Antibody variants against a HypC/HybG/HupF family chaperone

The target is a HypC/HybG/HupF family hydrogenase formation chaperone from Vogesella: MCMGTPMQVVSPGWFSARCRDRDGSLVDIDTRLLGEVAAGQWLLVFTGAARELLDDTRAAHILAAITALEAALAGHYQPEQHFADLHHREPQLPPHLQALLTPTPPSS

The starting binder is an antibody Fv: VH: QITLKESGPTLVKPTQTLTLTCTFSGFIMNTASIGISWIRQPPGKALEWLALILYFDDKANNPSLKSRLTVTKDTSKNQVVLTMTNMDPVDTATYYCARFHEFIGFDYWGQGTLVTVSS VL: DIQMTQSPSSLSTSVGDRVTITCRASQGVDKYLAWYQQKPGKAPKLLIYEADTLQSGVASRFSGSGSGTDFTFTISSLQPEDVATYFCQQLYKKHATFGQGTKLEIK

Predicted complex (target, then binder):
């Protein structure tokens, strides 16, 4: 079973919500399984549909796990040292996702 | 090109049931955020939302008319059908179908059909 | 049930003038508010959605603002083709309601 992706609700709708994906893009997510959602809530999204509400801690943990998996897969598919710089002191996430992984408030 | 067209009777008698069909083209009801809605406008008065239906048969109705309204769809024919029971002269109005987009509203409208309710 | 109240109910002004129409919701509707233009004998046309976002193909002289309960629609410089009735409409929580409309005429 694949792990879903945490996404944060930007604009709730009637049967779906506009959410922010890990890359900063806005996507429309089917929320019918959860019912009413609110701006700022974290959703676990799988194949375009929300499966579960997440608290901030779980969302952060899942995002960190996805980042670690992506780093491992990139090392697996890249010859030699192309990803040697993944030893950086912090992950190479877009700025808005990086703020979500820290204990400080979301940064601009 | 997105089009919608209302069809059905233009005259009904009090207590009869109104059935209207919306036939649409230029888009497919294939996402959770797109649907068809029915809106009416009595002559010289405000628009009144009646009902909507989405691809997965999710529905919403005007609470004041809920017991009188049924909305169904046949996506193979690109049609949505409104049924409104127990018609009364106060229900005389132009009836529109419109495309509903969840985050936008009613972005494309049919030209409307006037339905007169009188004996 | 969320009531939408528009002000004024009618307005007569000159070409080139700034037009302002207001819409008040009986409860907060966040930013889920749209503005429509309706010319006689025609279906409504969507101009603005999410309170302040201009629909594609709509002239830039039209604008909207507000959130919560108080919303404003503005035509920066009235043109002859803008003679119409204008409606606000909320889309909050599985219910859509329209304002009673504002009839705009040219002197």

The site comprises target residues Ser11 to Arg18, where a loop carrying Trp14 and Phe15 runs between strands, along with Asp28, Asp30, Arg32, Gly35 and Glu36. Numbering is sequential along each chain and follows no antibody convention. All structures and binding effects described here are computed predictions, not measurements. Each mutant is built on and compared with the incumbent, the best design so far.

The first mutant changes heavy-chain lysine 59 to glutamine, heavy-chain glutamate 102 to phenylalanine and light-chain lysine 94 to leucine. It ranks lower, so the starting design stays. Heavy-chain Glu102 normally hydrogen-bonds to the target backbone from Trp14 to Ser16, which a phenyl ring cannot do, while light-chain Lys94 lies against target Trp14 and Phe15. Losing those hydrogen bonds is a plausible cause, but the mutant cannot be placed reliably on the target and the replacements are not separated.

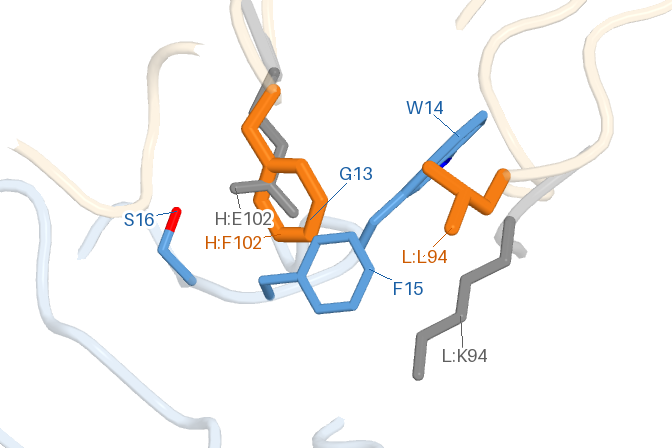
Heavy-chain glutamate 102 to phenylalanine and light-chain lysine 94 to leucine, overlaid on the earlier pose, with old side chains gray, new ones orange and target Gly13 to Ser16 blue. Each close-up shows one of several predicted models, with close polar atoms joined by dashes; the description keeps to bonds found in a majority of the models.

Changing heavy-chain histidine 101 to aspartate is predicted to boost binding, and this mutant becomes the incumbent. Neither side chain holds a contact with the target. Elsewhere, heavy-chain Ser33 settles against target Asp28 and heavy-chain Trp49 leaves target Trp14. An indirect effect on CDR-H3 is possible, but the contacts do not explain the gain.

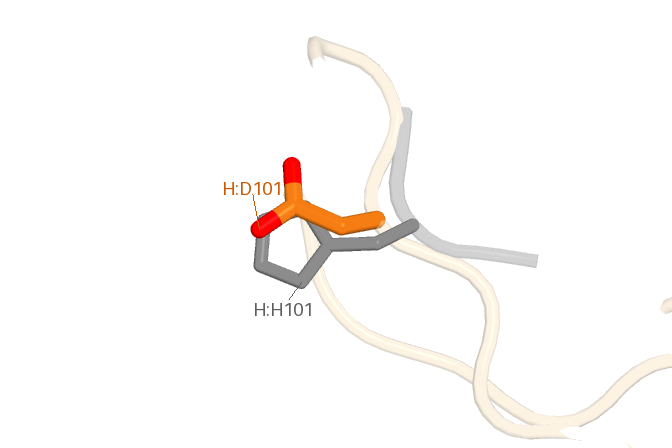
Heavy-chain histidine 101 to aspartate, with no target residue near enough to draw.

Next come heavy-chain tyrosine 55 to glycine and aspartate 58 to lysine, both in CDR-H2. The mutant ranks higher, and both are kept. Position 55 has no stable contact before or after. Lys58 still rests on target Phe15 and Arg32 and adds a hydrogen bond to target Ser16. The charge reversal removes a repulsion with target Asp30 but turns a salt bridge with Arg32 into a like-charge encounter, so the trade is mixed and neither replacement can take sole credit.

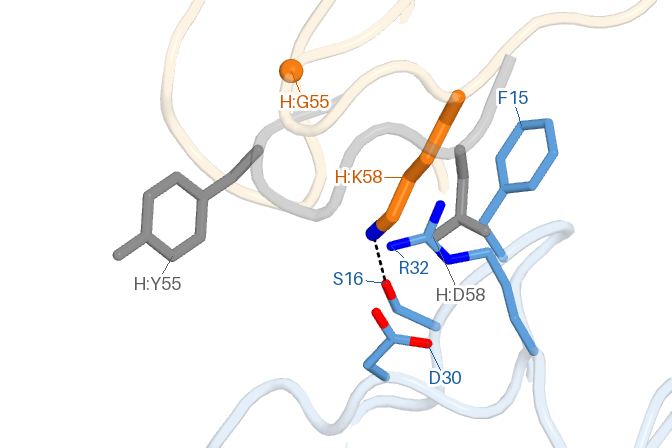
Heavy-chain aspartate 58 to lysine and tyrosine 55 to glycine, with target Phe15, Ser16, Asp30 and Arg32.

With heavy-chain serine 33 to arginine, in CDR-H1, the antibody is predicted to bind more weakly, and the incumbent stands. A hydrogen bond to target Asp28 becomes a salt bridge, but target Ser16 loses its hydrogen bond from heavy-chain Lys58 and its packing with heavy-chain Glu102. Accommodating the long arginine here may cost more than the ion pair returns.

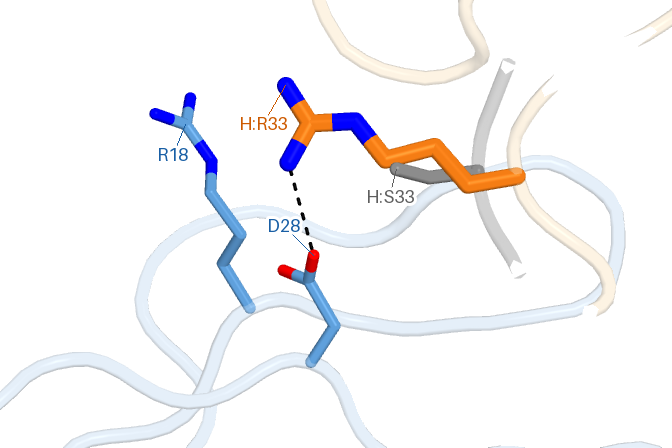
Heavy-chain serine 33 to arginine, with target Arg18 and Asp28.

Another mutant combines heavy-chain serine 33 to arginine, glycine 35 to serine and lysine 58 to serine. It is predicted to bind more tightly and becomes the incumbent. Arg33 again pairs with target Asp28, and position 35 stays out of contact. Ser58 keeps touching target Phe15 and gives up the bond to target Ser16, while removing the positive charge beside target Arg32. Since the arginine alone ranks lower, one or both serines appear to make the difference, perhaps by easing that repulsion.

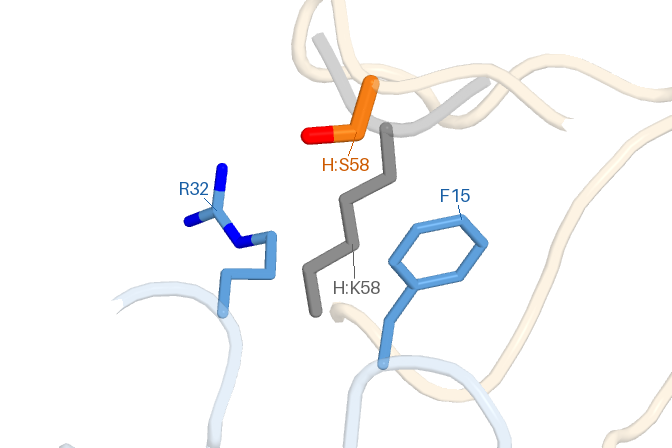
Heavy-chain lysine 58 to serine, with the old binder overlaid on the new pose beside target Phe15 and Arg32.

Heavy-chain leucine 52 to alanine and lysine 59 to arginine, together with light-chain glutamate 50 to leucine, rank far lower and are dropped. Alanine scarcely reaches target Trp14, which the leucine packed against, and light-chain Leu50 cannot maintain the salt bridge to target Arg18. Either loss could matter, as could the broken pairing of light-chain Lys93 with target Glu36. Heavy-chain position 59 only grazes target Phe15 in both designs.

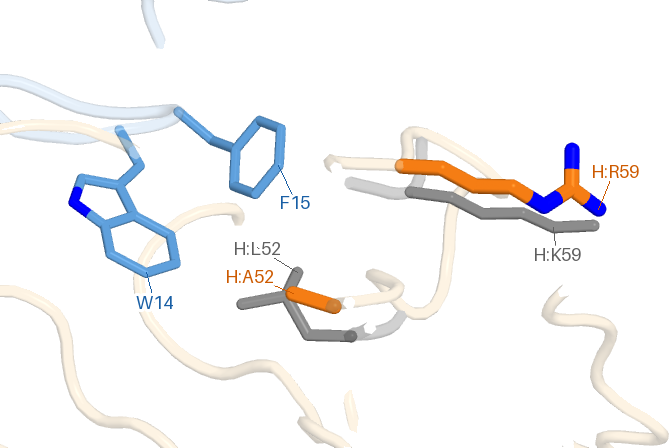
Heavy-chain leucine 52 to alanine and lysine 59 to arginine, with target Trp14 and Phe15.

The following mutant takes heavy-chain alanine 60 to arginine, heavy-chain phenylalanine 103 to tyrosine and light-chain tyrosine 32 to leucine. It is predicted to bind much more weakly and is set aside. Heavy-chain Tyr103 adds hydrogen bonds along target Ser16 to Arg18. However, heavy-chain Arg60 loses the alanine's close fit to target Trp14, and light-chain Leu32 gives up both packing and a backbone hydrogen bond at target Pro12. The new bonds apparently do not compensate.

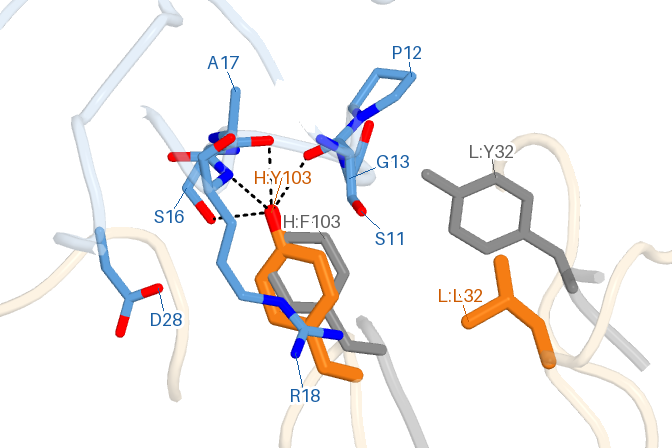
Heavy-chain phenylalanine 103 to tyrosine and light-chain tyrosine 32 to leucine, with target Ser11 to Gly13, Ser16 to Arg18 and Asp28.

Heavy-chain leucine 52 to tyrosine, on its own, ranks far lower and is not kept. The leucine sits against target Trp14, and a larger, rigid ring may not fit there. This remains an inference, because the mutant has no dependable modelled pose.

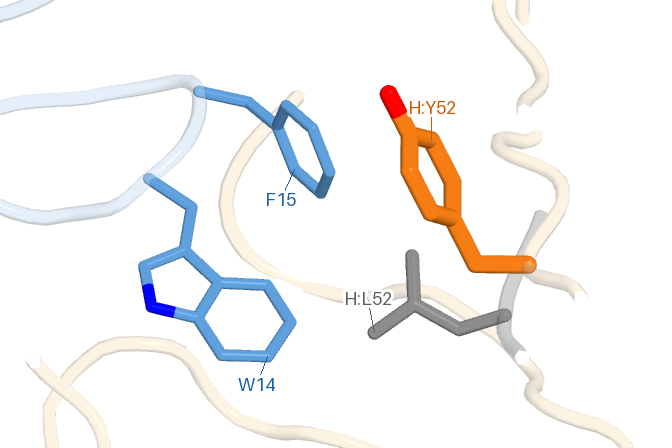
Heavy-chain leucine 52 to tyrosine, with target Trp14 and Phe15.

In CDR-H3, heavy-chain phenylalanine 100 to asparagine is predicted to diminish binding sharply, so the phenylalanine stays. Its ring packs against target Trp14, whereas the small polar amide hardly reaches it. Heavy-chain Trp49 and Ala60 also lose contact with Trp14, suggesting that the whole pocket around the indole loosens.

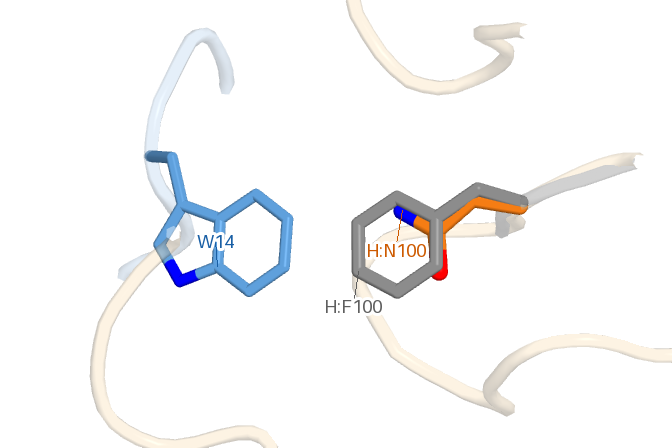
Heavy-chain phenylalanine 100 to asparagine, with target Trp14.

Changing heavy-chain alanine 32 to proline, arginine 33 to serine and serine 35 to glycine leaves the ranking about level, and the incumbent is retained. Pro32 leaves target Phe15 and lies across Ser16 and Asp28 to Asp30, while Ser33 substitutes a hydrogen bond for the salt bridge to target Asp28. CDR-H1 seems to have comparable ways of meeting this strand.

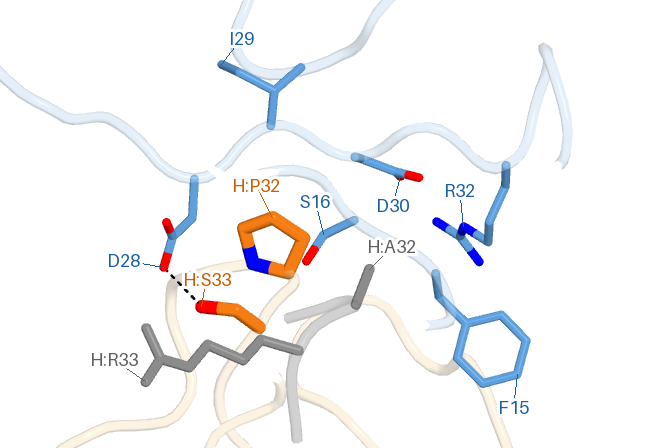
Heavy-chain alanine 32 to proline and arginine 33 to serine, with target Phe15, Ser16, Asp28 to Asp30 and Arg32.

Light-chain lysine 94 to threonine, in CDR-L3, is predicted to bind about as well and is not adopted. Threonine keeps the contact with target Trp14 but loses Phe15, suggesting that neither the lysine's reach nor its charge is essential.

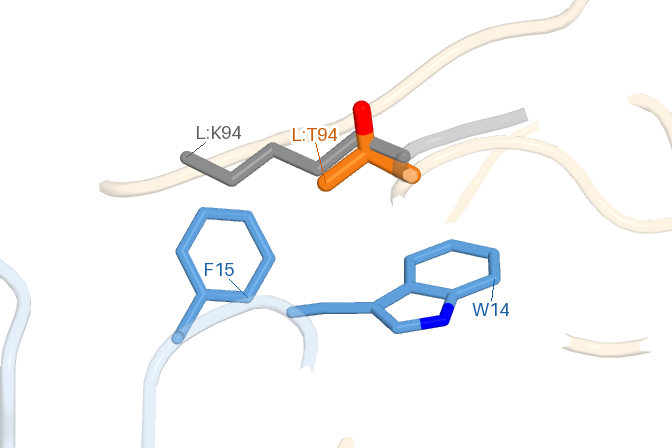
Light-chain lysine 94 to threonine, with target Trp14 and Phe15.

Heavy-chain lysine 59 to phenylalanine makes little difference to predicted binding, and the lysine remains. Both side chains merely brush target Phe15, which probably explains why such different chemistry is tolerated.

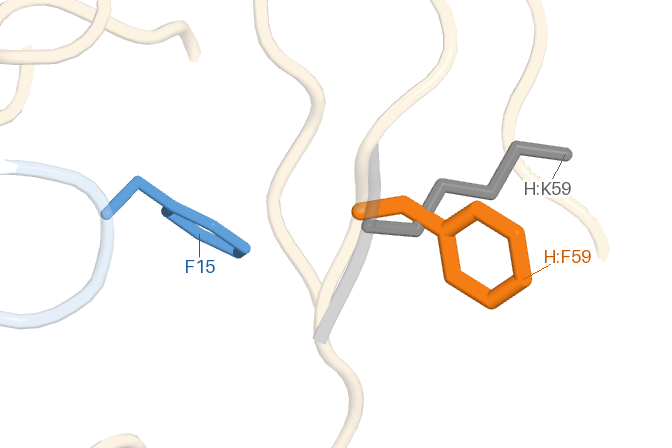
Heavy-chain lysine 59 to phenylalanine, with target Phe15.

A mutant with heavy-chain leucine 52 to valine, heavy-chain leucine 54 to asparagine and light-chain leucine 91 to serine ranks higher and takes over as incumbent. Heavy-chain Val52 touches target Phe15 as well as Trp14, while Asn54 largely gives up the leucine's contact with Phe15. Light-chain Ser91 preserves a hydrogen bond from its backbone to target Trp14 and now packs against that residue too. The smaller side chains may seat the target's rings better, though their separate contributions are unknown.

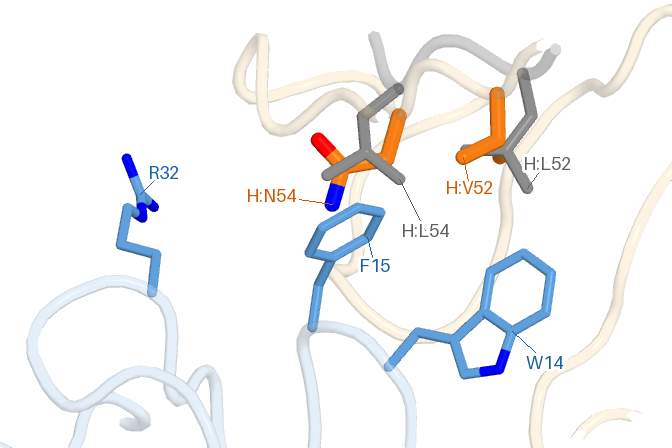
Heavy-chain leucine 52 to valine and leucine 54 to asparagine, with target Trp14, Phe15 and Arg32.

Heavy-chain arginine 33 to serine and glutamate 102 to aspartate, with light-chain histidine 95 to threonine, rank about the same, leaving the incumbent in place. The salt bridge to target Asp28 disappears, but heavy-chain Asp102 preserves the hydrogen bonds to target Trp14, Phe15 and Ser16. A shorter carboxylate seems able to do the same job. Light-chain position 95 stays at the fringe of target Trp14.

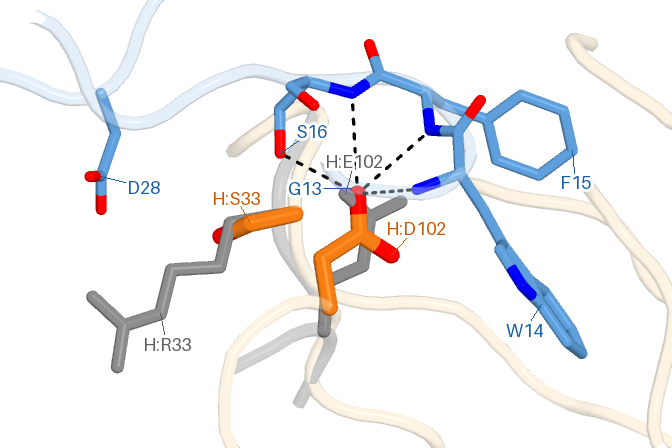
Heavy-chain glutamate 102 to aspartate and arginine 33 to serine, with target Gly13 to Ser16 and Asp28.

Light-chain alanine 96 to leucine is predicted to diminish binding greatly and is rejected. Both residues touch target Trp14, but with leucine present, heavy-chain Trp49 and light-chain Ser91 no longer pack against it. The extra bulk probably displaces the indole from its seat.

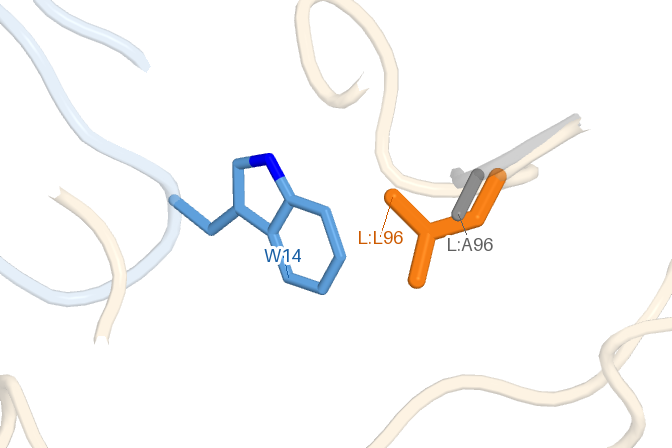
Light-chain alanine 96 to leucine, with target Trp14.

The best design overall ranks far higher than the start and has a confidently predicted interface. It carries heavy-chain Arg33, Ser35, Val52, Asn54, Gly55, Ser58 and Asp101, plus light-chain Ser91.

Its sequence is: VH: QITLKESGPTLVKPTQTLTLTCTFSGFIMNTARISISWIRQPPGKALEWLAVINGFDSKANNPSLKSRLTVTKDTSKNQVVLTMTNMDPVDTATYYCARFDEFIGFDYWGQGTLVTVSS VL: DIQMTQSPSSLSTSVGDRVTITCRASQGVDKYLAWYQQKPGKAPKLLIYEADTLQSGVASRFSGSGSGTDFTFTISSLQPEDVATYFCQQSYKKHATFGQGTKLEIK

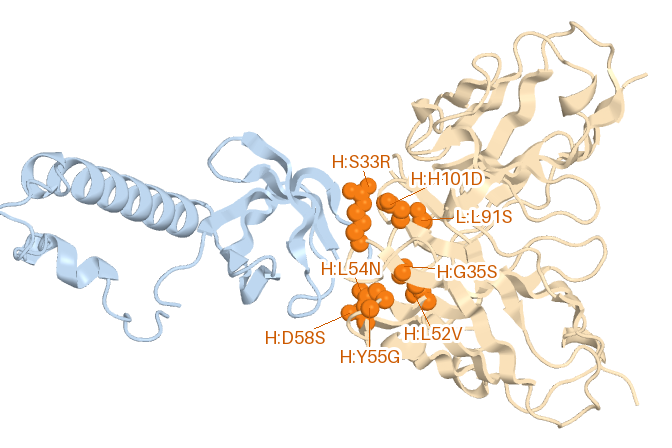
The whole final complex, with the target pale blue, the binder pale orange and side chains that differ from the start as orange spheres.

The predictions favor, above all, a closely fitted pocket for target Trp14: aromatic heavy-chain Phe100 alongside Trp49, a medium aliphatic residue at heavy-chain 52, a small one at light-chain 96, and a backbone hydrogen bond from light-chain 91. The higher-ranking designs also hold a carboxylate at heavy-chain 102 against the target loop's backbone, and aspartate is preferred to histidine at neighboring 101. They retain heavy-chain Phe103 and light-chain Tyr32 near target Pro12, light-chain Glu50 opposite target Arg18, and a small neutral residue at heavy-chain 58, although these positions, like 102, are varied only in combination. Heavy-chain 59 and light-chain 94 look tolerant, and the salt bridge to target Asp28 looks optional. The things to avoid are crowding the tryptophan pocket, stripping its hydrophobic lining, and assuming that an added salt bridge or hydrogen bond will by itself improve predicted binding.